# Reading a minibinder interface on a putative pre-16S rRNA nuclease

The binder covers an exposed strand edge, neighbouring helices and nearby loops on a putative pre-16S rRNA nuclease from a Myxococcales bacterium. All structures and binding outcomes here are computed, not measured.

Target sequence: MTAPTGRVMGLDIGDRTIGIAISDPGWIIATGVTTVRRTRPADDLEALRALVEAHEITRLVVGWPLRLDGQPGEQTRKVGVLARAIREALGLPVERMDERLTTVAAERALREGGVHGRERRQVVDQVAATLILQGWLDRRQARRRRAEEDGAAG

Starting binder, 88 residues: DLSFDLKSGIYKAYVVPEGKNTAYILFETEDGDYTAFRAEVSKKTMKKIKKTKNYLVKIERKGDIAKSILIDYDTGEKLAETELNLPR

The two are predicted to dock like this:
Amino acid sequence: MTAPTGRVMGLDIGDRTIGIAISDPGWIIATGVTTVRRTRPADDLEALRALVEAHEITRLVVGWPLRLDGQPGEQTRKVGVLARAIREALGLPVERMDERLTTVAAERALREGGVHGRERRQVVDQVAATLILQGWLDRRQARRRRAEEDGAAG
Amino acid sequence: DLSFDLKSGIYKAYVVPEGKNTAYILFETEDGDYTAFRAEVSKKTMKKIKKTKNYLVKIERKGDIAKSILIDYDTGEKLAETELNLPR
Repeated sequence: MTAPTGRVMGLDIGDRTIGIAISDPGWIIATGVTTVRRTRPADDLEALRALVEAHEITRLVVGWPLRLDGQPGEQTRKVGVLARAIREALGLPVERMDERLTTVAAERALREGGVHGRERRQVVDQVAATLILQGWLDRRQARRRRAEEDGAAG
Repeated sequence: DLSFDLKSGIYKAYVVPEGKNTAYILFETEDGDYTAFRAEVSKKTMKKIKKTKNYLVKIERKGDIAKSILIDYDTGEKLAETELNLPR
């Protein structure tokens, strides 16, 4: 289990946009901060590099958009291609986080809570990235607690 | 730092079910960023989440610890409560 160093960045990778969330340095709380509008792959990678440098990012977490039946789909493959490109270009660990149920629920909650209009996609993307990253942070904490209880720290 | 700027206050909240007895409580900070935290949610509250769409979250911060209280906007009922350890 890696001790916190720097911040973690969570990504919700879509066809046209990438939602961005970042953690605190203690890896406790995720905050959705912006959305990157995708253009060309090289430009997308440079935008991500700028965020990595600005926020001292040491690890990325990418939402893994399995289909609702749990099987990979075309979106899963597209995300995998970009995730590999990110790891190769930025030289940082890139982890995957299953997002299928949480992201669908987030979109519904925002719509029902009154988030409408043409800018809603940017908000949804930021929120999805927040929940992806927060899910990863919470899961890590749970794994750490179990490791401590089992005496497996080593 | 954005995660360190969680202030005491009352925020418009959104509730995203996650597990049988858990949900993320999501809210927008004054800077337009989004913060979420995981809360345990009673069976009674989970049923209300399906019917209620307007929430507030009250954040009461004391040092490195914040108490969060999810509130039904329309009735004022406390729906859930959790404690957050905040980074320094």

Every change is made to the binder and compared with the running best, initially the starting sequence.

## Design 1: Y14E

How is Y14E expected to bind relative to the running best?

Prediction: Likely greatly impaired. Binder Y14, on strand 2, rests against target L110, G113 and V115. With glutamate, no reliable complex emerges, plausibly because a charge suits this nonpolar patch poorly.

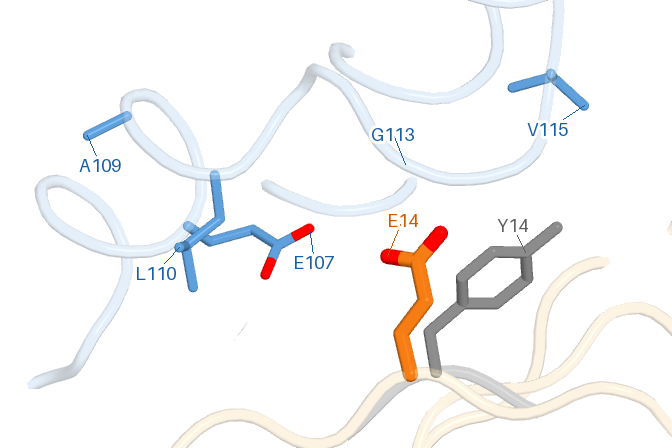
Y14E near target L110, G113 and V115, with the old side chain gray, the new one orange and target residues blue. The close-ups each come from a single predicted structure, whose polar contacts are dashed; the text follows the consensus of the predictions, so the two can differ.

## Design 2: Y14M

Does Y14M make a stronger binder, a weaker one, or neither?

Prediction: A much weaker binder. Methionine also leaves the binder's placement uncertain. Hydrophobicity alone seems insufficient here; the patch may need tyrosine's broad, flat ring.

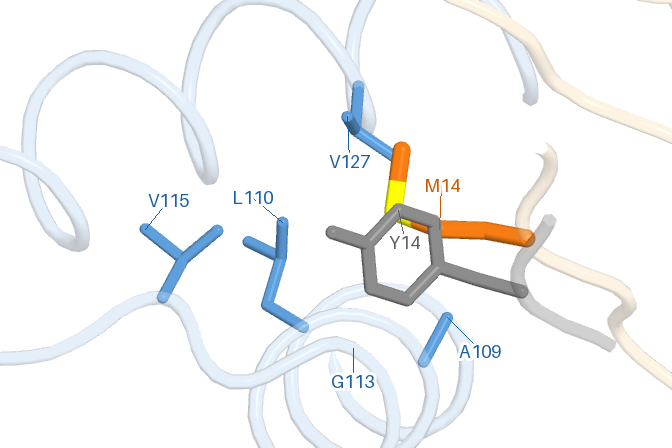
Y14M near target L110, G113 and V115.

## Design 3: L2M, E18Q, R38V

Which way do L2M, E18Q and R38V shift affinity?

Prediction: Neither way; affinity is likely about unchanged. Binder loop positions 2 and 18 lose a contact with target V33 and a glancing one with T102, respectively. On strand 4, valine keeps arginine's contact with target D138 and adds Q134, so a positive charge there appears dispensable.

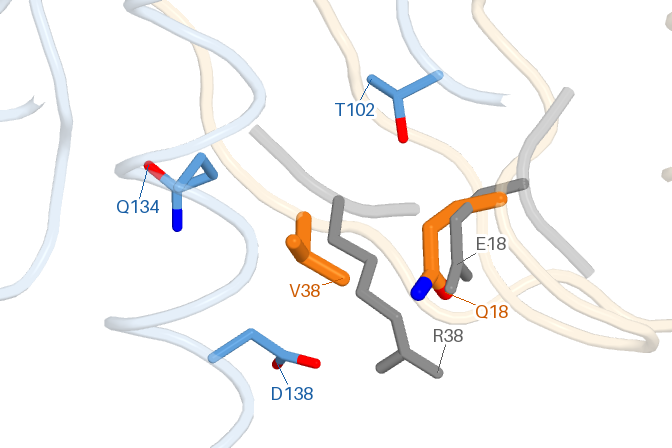
R38V and E18Q with target T102, Q134 and D138.

## Design 4: L26Y

Could L26Y give the binder a tighter hold?

Prediction: No, a far looser hold. Binder L26, on strand 3, meets V127 in a target helix. Tyrosine yields no dependable arrangement, suggesting that this nonpolar spot cannot accommodate a larger, polar-tipped side chain.

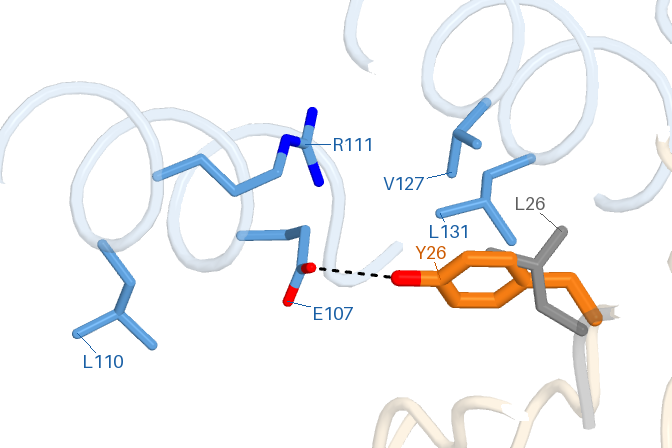
L26Y near target L110, V127 and L131.

## Design 5: D33N

Does D33N cost anything in binding?

Prediction: No, it gains binding. On strand 4, aspartate touches target T31 and V33, while asparagine touches T31 and G32. Binder Y34, T35 and A36 add hydrogen bonds to target T130, T31 and A30, respectively. Removing the charge may help the strands pair, although two of these bonds also appear in design 3 without benefit. D33N joins the running best.

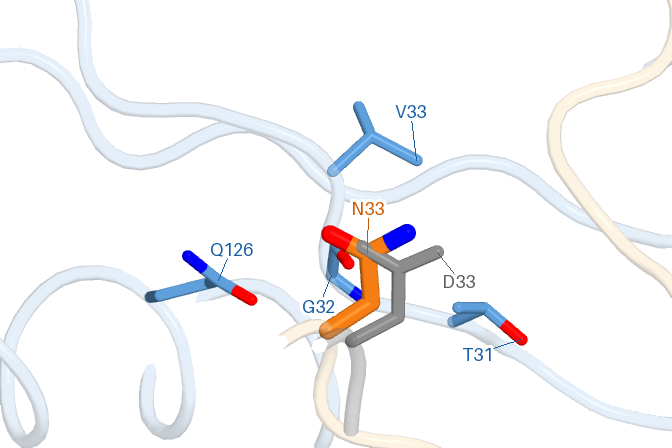
D33N beside target T31, G32 and V33.

## Design 6: N33V

What is the expected effect of N33V on binding?

Prediction: Likely comparable to the running best. Valine keeps the contact with target T31 and loses G32. Since it serves about as well, the earlier gain probably owes more to removing aspartate than to adding an amide. Asparagine stays.

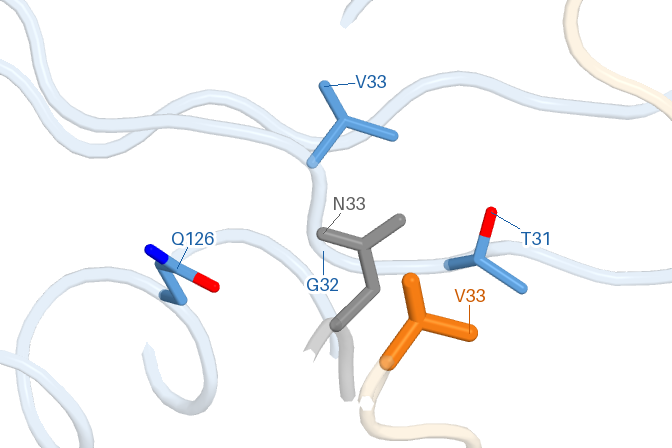
N33V beside target T31, G32 and V33.

## Design 7: F4D, E30K, Y34F

Do F4D, E30K and Y34F strengthen binding, weaken it, or neither?

Prediction: No real change. Binder loop position 4 gives up target D24 and T31, while position 30 stays off the interface. On strand 4, F34 retains the backbone pairing with target G32 and packing against V123 and V127, but loses hydrogen bonds to Q126 and T130. Opposing effects could be cancelling.

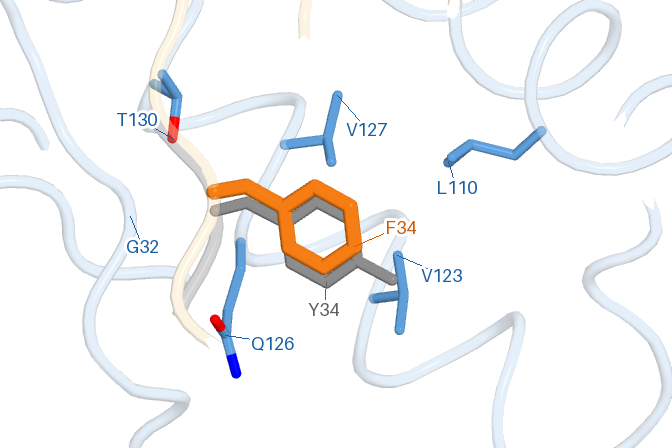
Y34F among target G32, V123, Q126, V127 and T130.

## Design 8: N33K, K53F, N85K

In which direction do N33K, K53F and N85K move affinity?

Prediction: Downward; affinity likely drops. Binder K33 trades target G32 for V33, and K85 only grazes target I28, as asparagine does. Binder F53 settles against target E112 and G113, while binder Y14 loses G113 and V115. The new ring may displace Y14, but no single change can be blamed.

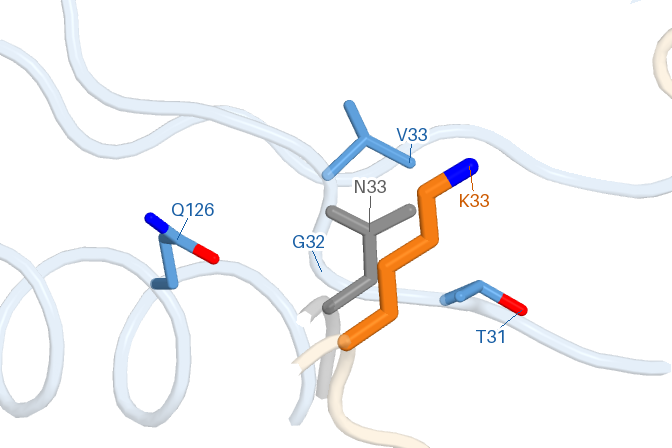
N33K beside target T31, G32 and V33.

## Design 9: T29N, E30K, Y34F

Could T29N, E30K and Y34F tighten the binder's hold?

Prediction: Yes, a tighter hold. Binder N29, on strand 3, now brushes target T31, and K30 makes no lasting contact. Binder F34 behaves as in design 7, its ring suiting target V123 and V127. This design differs from that one by keeping F4 and adding T29N, so credit cannot be assigned, and the contacts do not explain the gain. All three changes are carried forward.

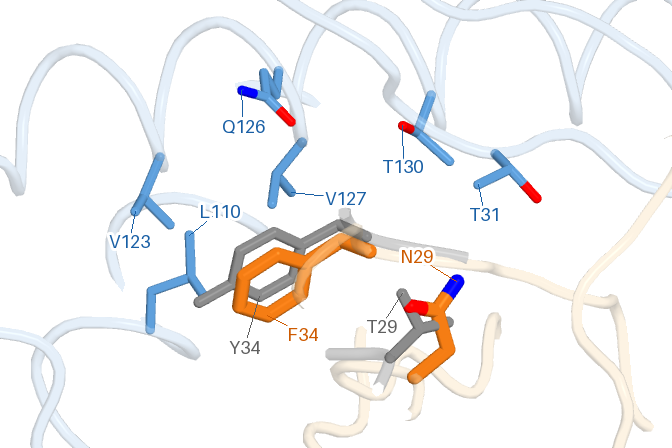
Y34F and T29N with target T31, V123 and V127.

## Design 10: L26R

Is any binding lost with L26R?

Prediction: Yes, a great deal. Replacing the leucine against target V127 again leaves no credible bound arrangement. Arginine and tyrosine are both longer and more polar, suggesting a need for a compact hydrophobe.

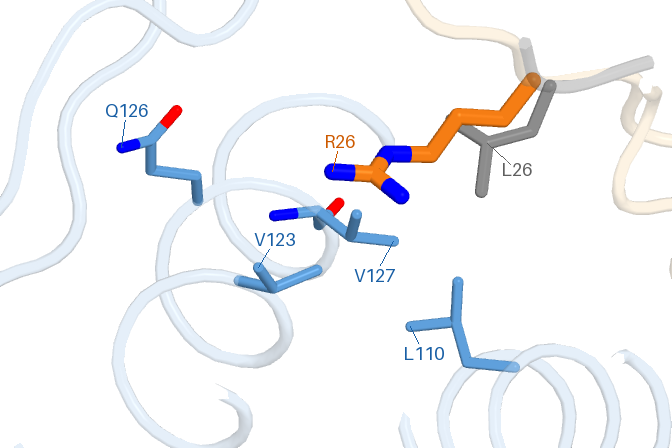
L26R, laid onto the earlier design's pose, near target L110, V123 and V127.

## Design 11: A36G

How should A36G compare with the running best?

Prediction: Likely impaired. Binder A36, on strand 4, pairs its backbone with target A30 and packs against Q134. Glycine only skims these residues and target I29. Losing the methyl group and adding flexibility probably loosens the strand pairing.

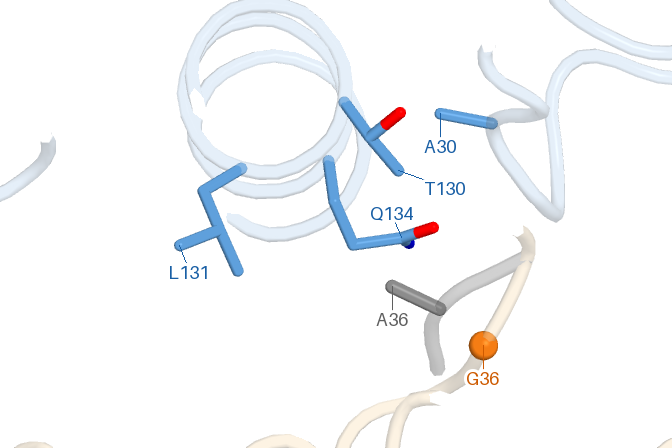
A36G near target A30 and Q134.

## Design 12: L6A

Is the L6A binder stronger, weaker or unchanged?

Prediction: A weaker binder. Binder L6 reaches from a loop to target I29, a contact that alanine does not maintain. A methyl group is probably too short to cover this hydrophobic side chain.

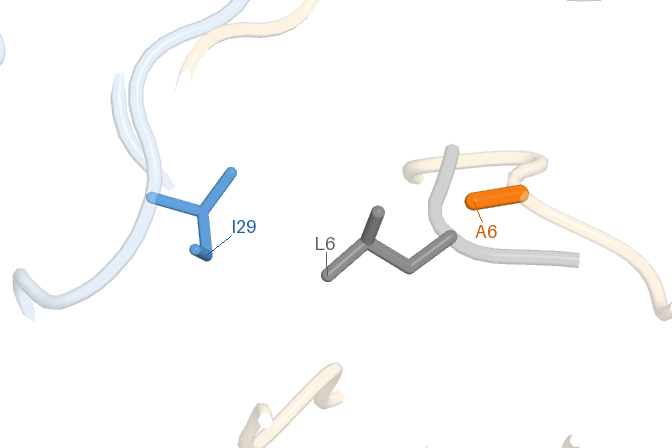
L6A near target I29.

## Design 13: L86F

Where does L86F send affinity?

Prediction: Upward; affinity likely rises. In the binder's C-terminal loop, leucine touches target I28 and I29. Phenylalanine keeps both and reaches D24, plausibly covering the target loop more fully. Binder D1 also gains a salt bridge to target R7, while binder F4 leaves I29. L86F joins the running best.

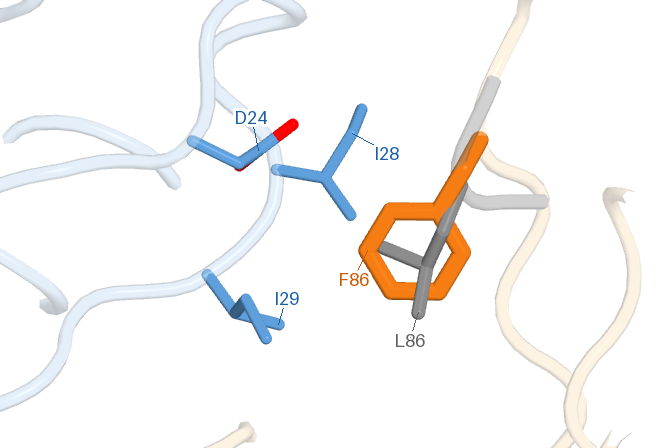
L86F against target D24, I28 and I29.

## Design 14: V16Y

Could V16Y improve the binder's grip?

Prediction: No, a much looser grip. Binder V16, on strand 2, fits against target A105, A106 and L131. Tyrosine keeps these, adds A109 and hydrogen-bonds to the A105 backbone, but binder Y14 loses target L110 and V115. The extra bulk seems to push a valuable neighbour out of place.

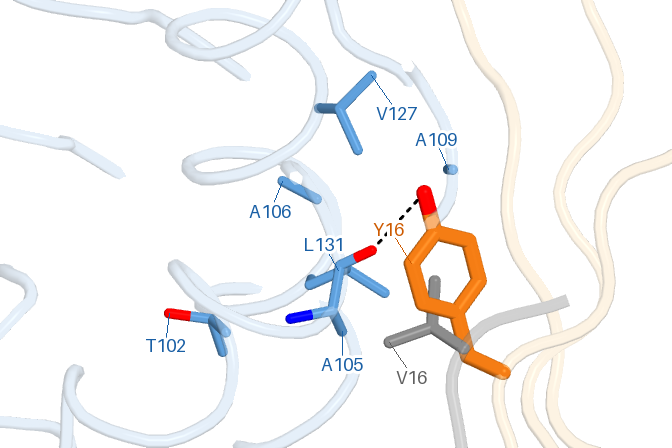
V16Y among target A105, A106, A109 and L131.

## Design 15: S3D

Does S3D carry a binding cost?

Prediction: No cost; binding holds. Neither serine nor aspartate at this binder loop position steadily touches the target, so the added charge probably faces solvent. The running best keeps serine.

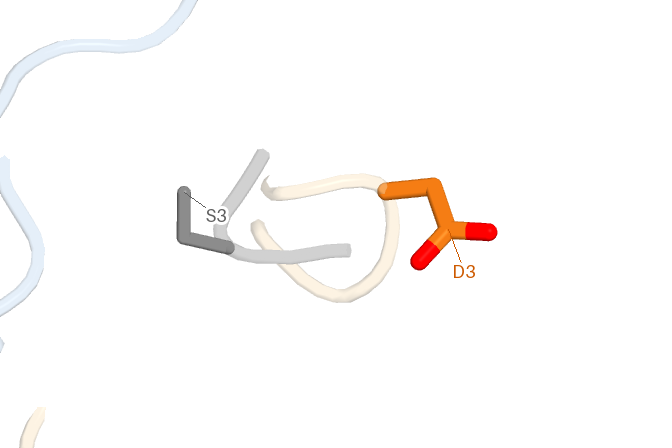
S3D, with the old binder laid onto the new pose and no target residue close enough to draw.

## Design 16: S3D, L6M, D31K

What binding is expected with S3D, L6M and D31K?

Prediction: Likely comparable to the running best. Binder loop positions 3 and 31 stay clear of the target. Binder M6 preserves the contact with target I29 that alanine loses, consistent with a need for hydrophobic reach.

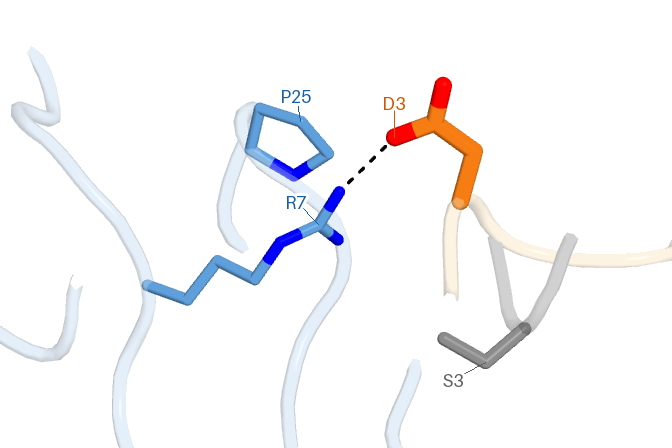
S3D near target R7 and P25, with the old binder laid onto the new pose.

## Design 17: F4K, Y14L, V16W

Do F4K, Y14L and V16W give a stronger, weaker or similar binder?

Prediction: A much weaker binder. Binder position 4 loses target R7, I22, S23 and D24. Binder L14 touches only target A109, abandoning tyrosine's patch, and W16 trades target A106 for A109. The effects are inseparable, but they echo the single changes at positions 14 and 16.

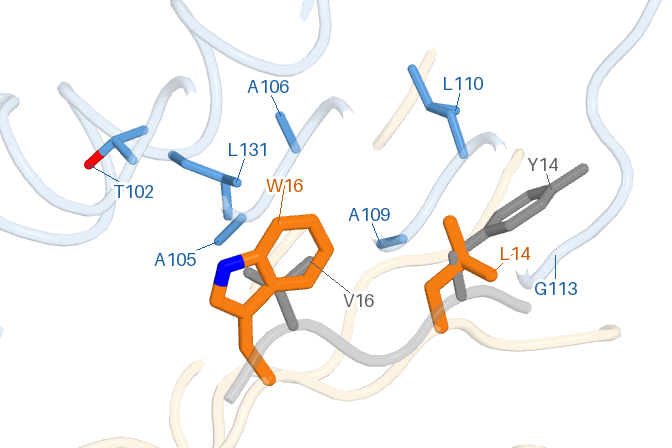
V16W and Y14L with target A105, A106, A109, L110 and L131.

## Design 18: Y14N, N33K, F34Y

Which way does affinity move with Y14N, N33K and F34Y?

Prediction: Downward; affinity likely drops sharply. Binder N14 merely grazes target L110 and G113. Binder K33 adds a hydrogen bond to the backbone of target V33, while Y34 keeps its main contacts but loses the bond to Q126. Losing the ring at position 14 is the likeliest cause, though it is not isolated here.

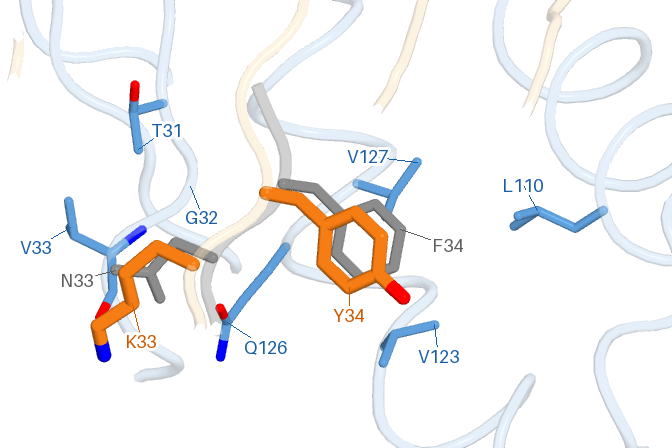
F34Y and N33K with target G32, V33, V123 and V127.

## The best design

Design 13 is best overall, carrying T29N, E30K, D33N, Y34F and L86F. It is predicted to bind far better than the starting binder, with a confidently modelled interface.

Final sequence: DLSFDLKSGIYKAYVVPEGKNTAYILFENKDGNFTAFRAEVSKKTMKKIKKTKNYLVKIERKGDIAKSILIDYDTGEKLAETELNFPR

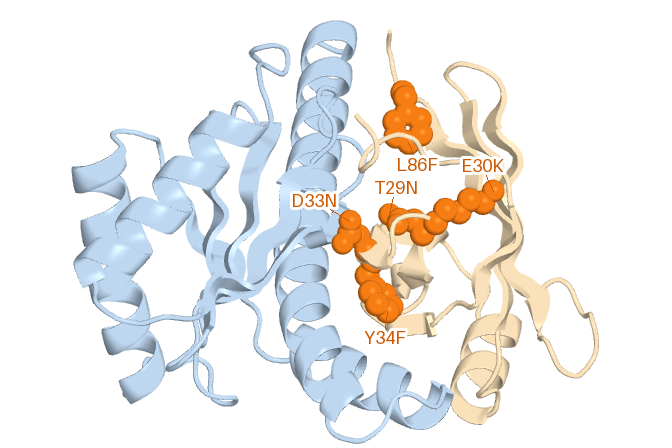
The whole final complex, with the target pale blue, the binder pale orange and side chains that differ from the start as orange spheres.

## What this target wants

On the target's helical face, the predictions favor binder tyrosine 14 over L110, G113 and V115, with compact hydrophobes alongside: valine 16 against A105, A106 and L131, and leucine 26 against V127.

Along the target's strand edge, they favor backbone pairing from binder positions 34 and 36 to G32 and A30. That goes with an uncharged residue at 33, an aromatic ring at 34 and alanine at 36. Around target I28 and I29, they favor phenylalanine at binder position 86 and leucine or methionine at 6.

The predictions argue against replacing binder Y14, enlarging positions 16 or 26, and trimming positions 6 or 36. Extra contacts are not expected to help when they dislodge the ring at 14.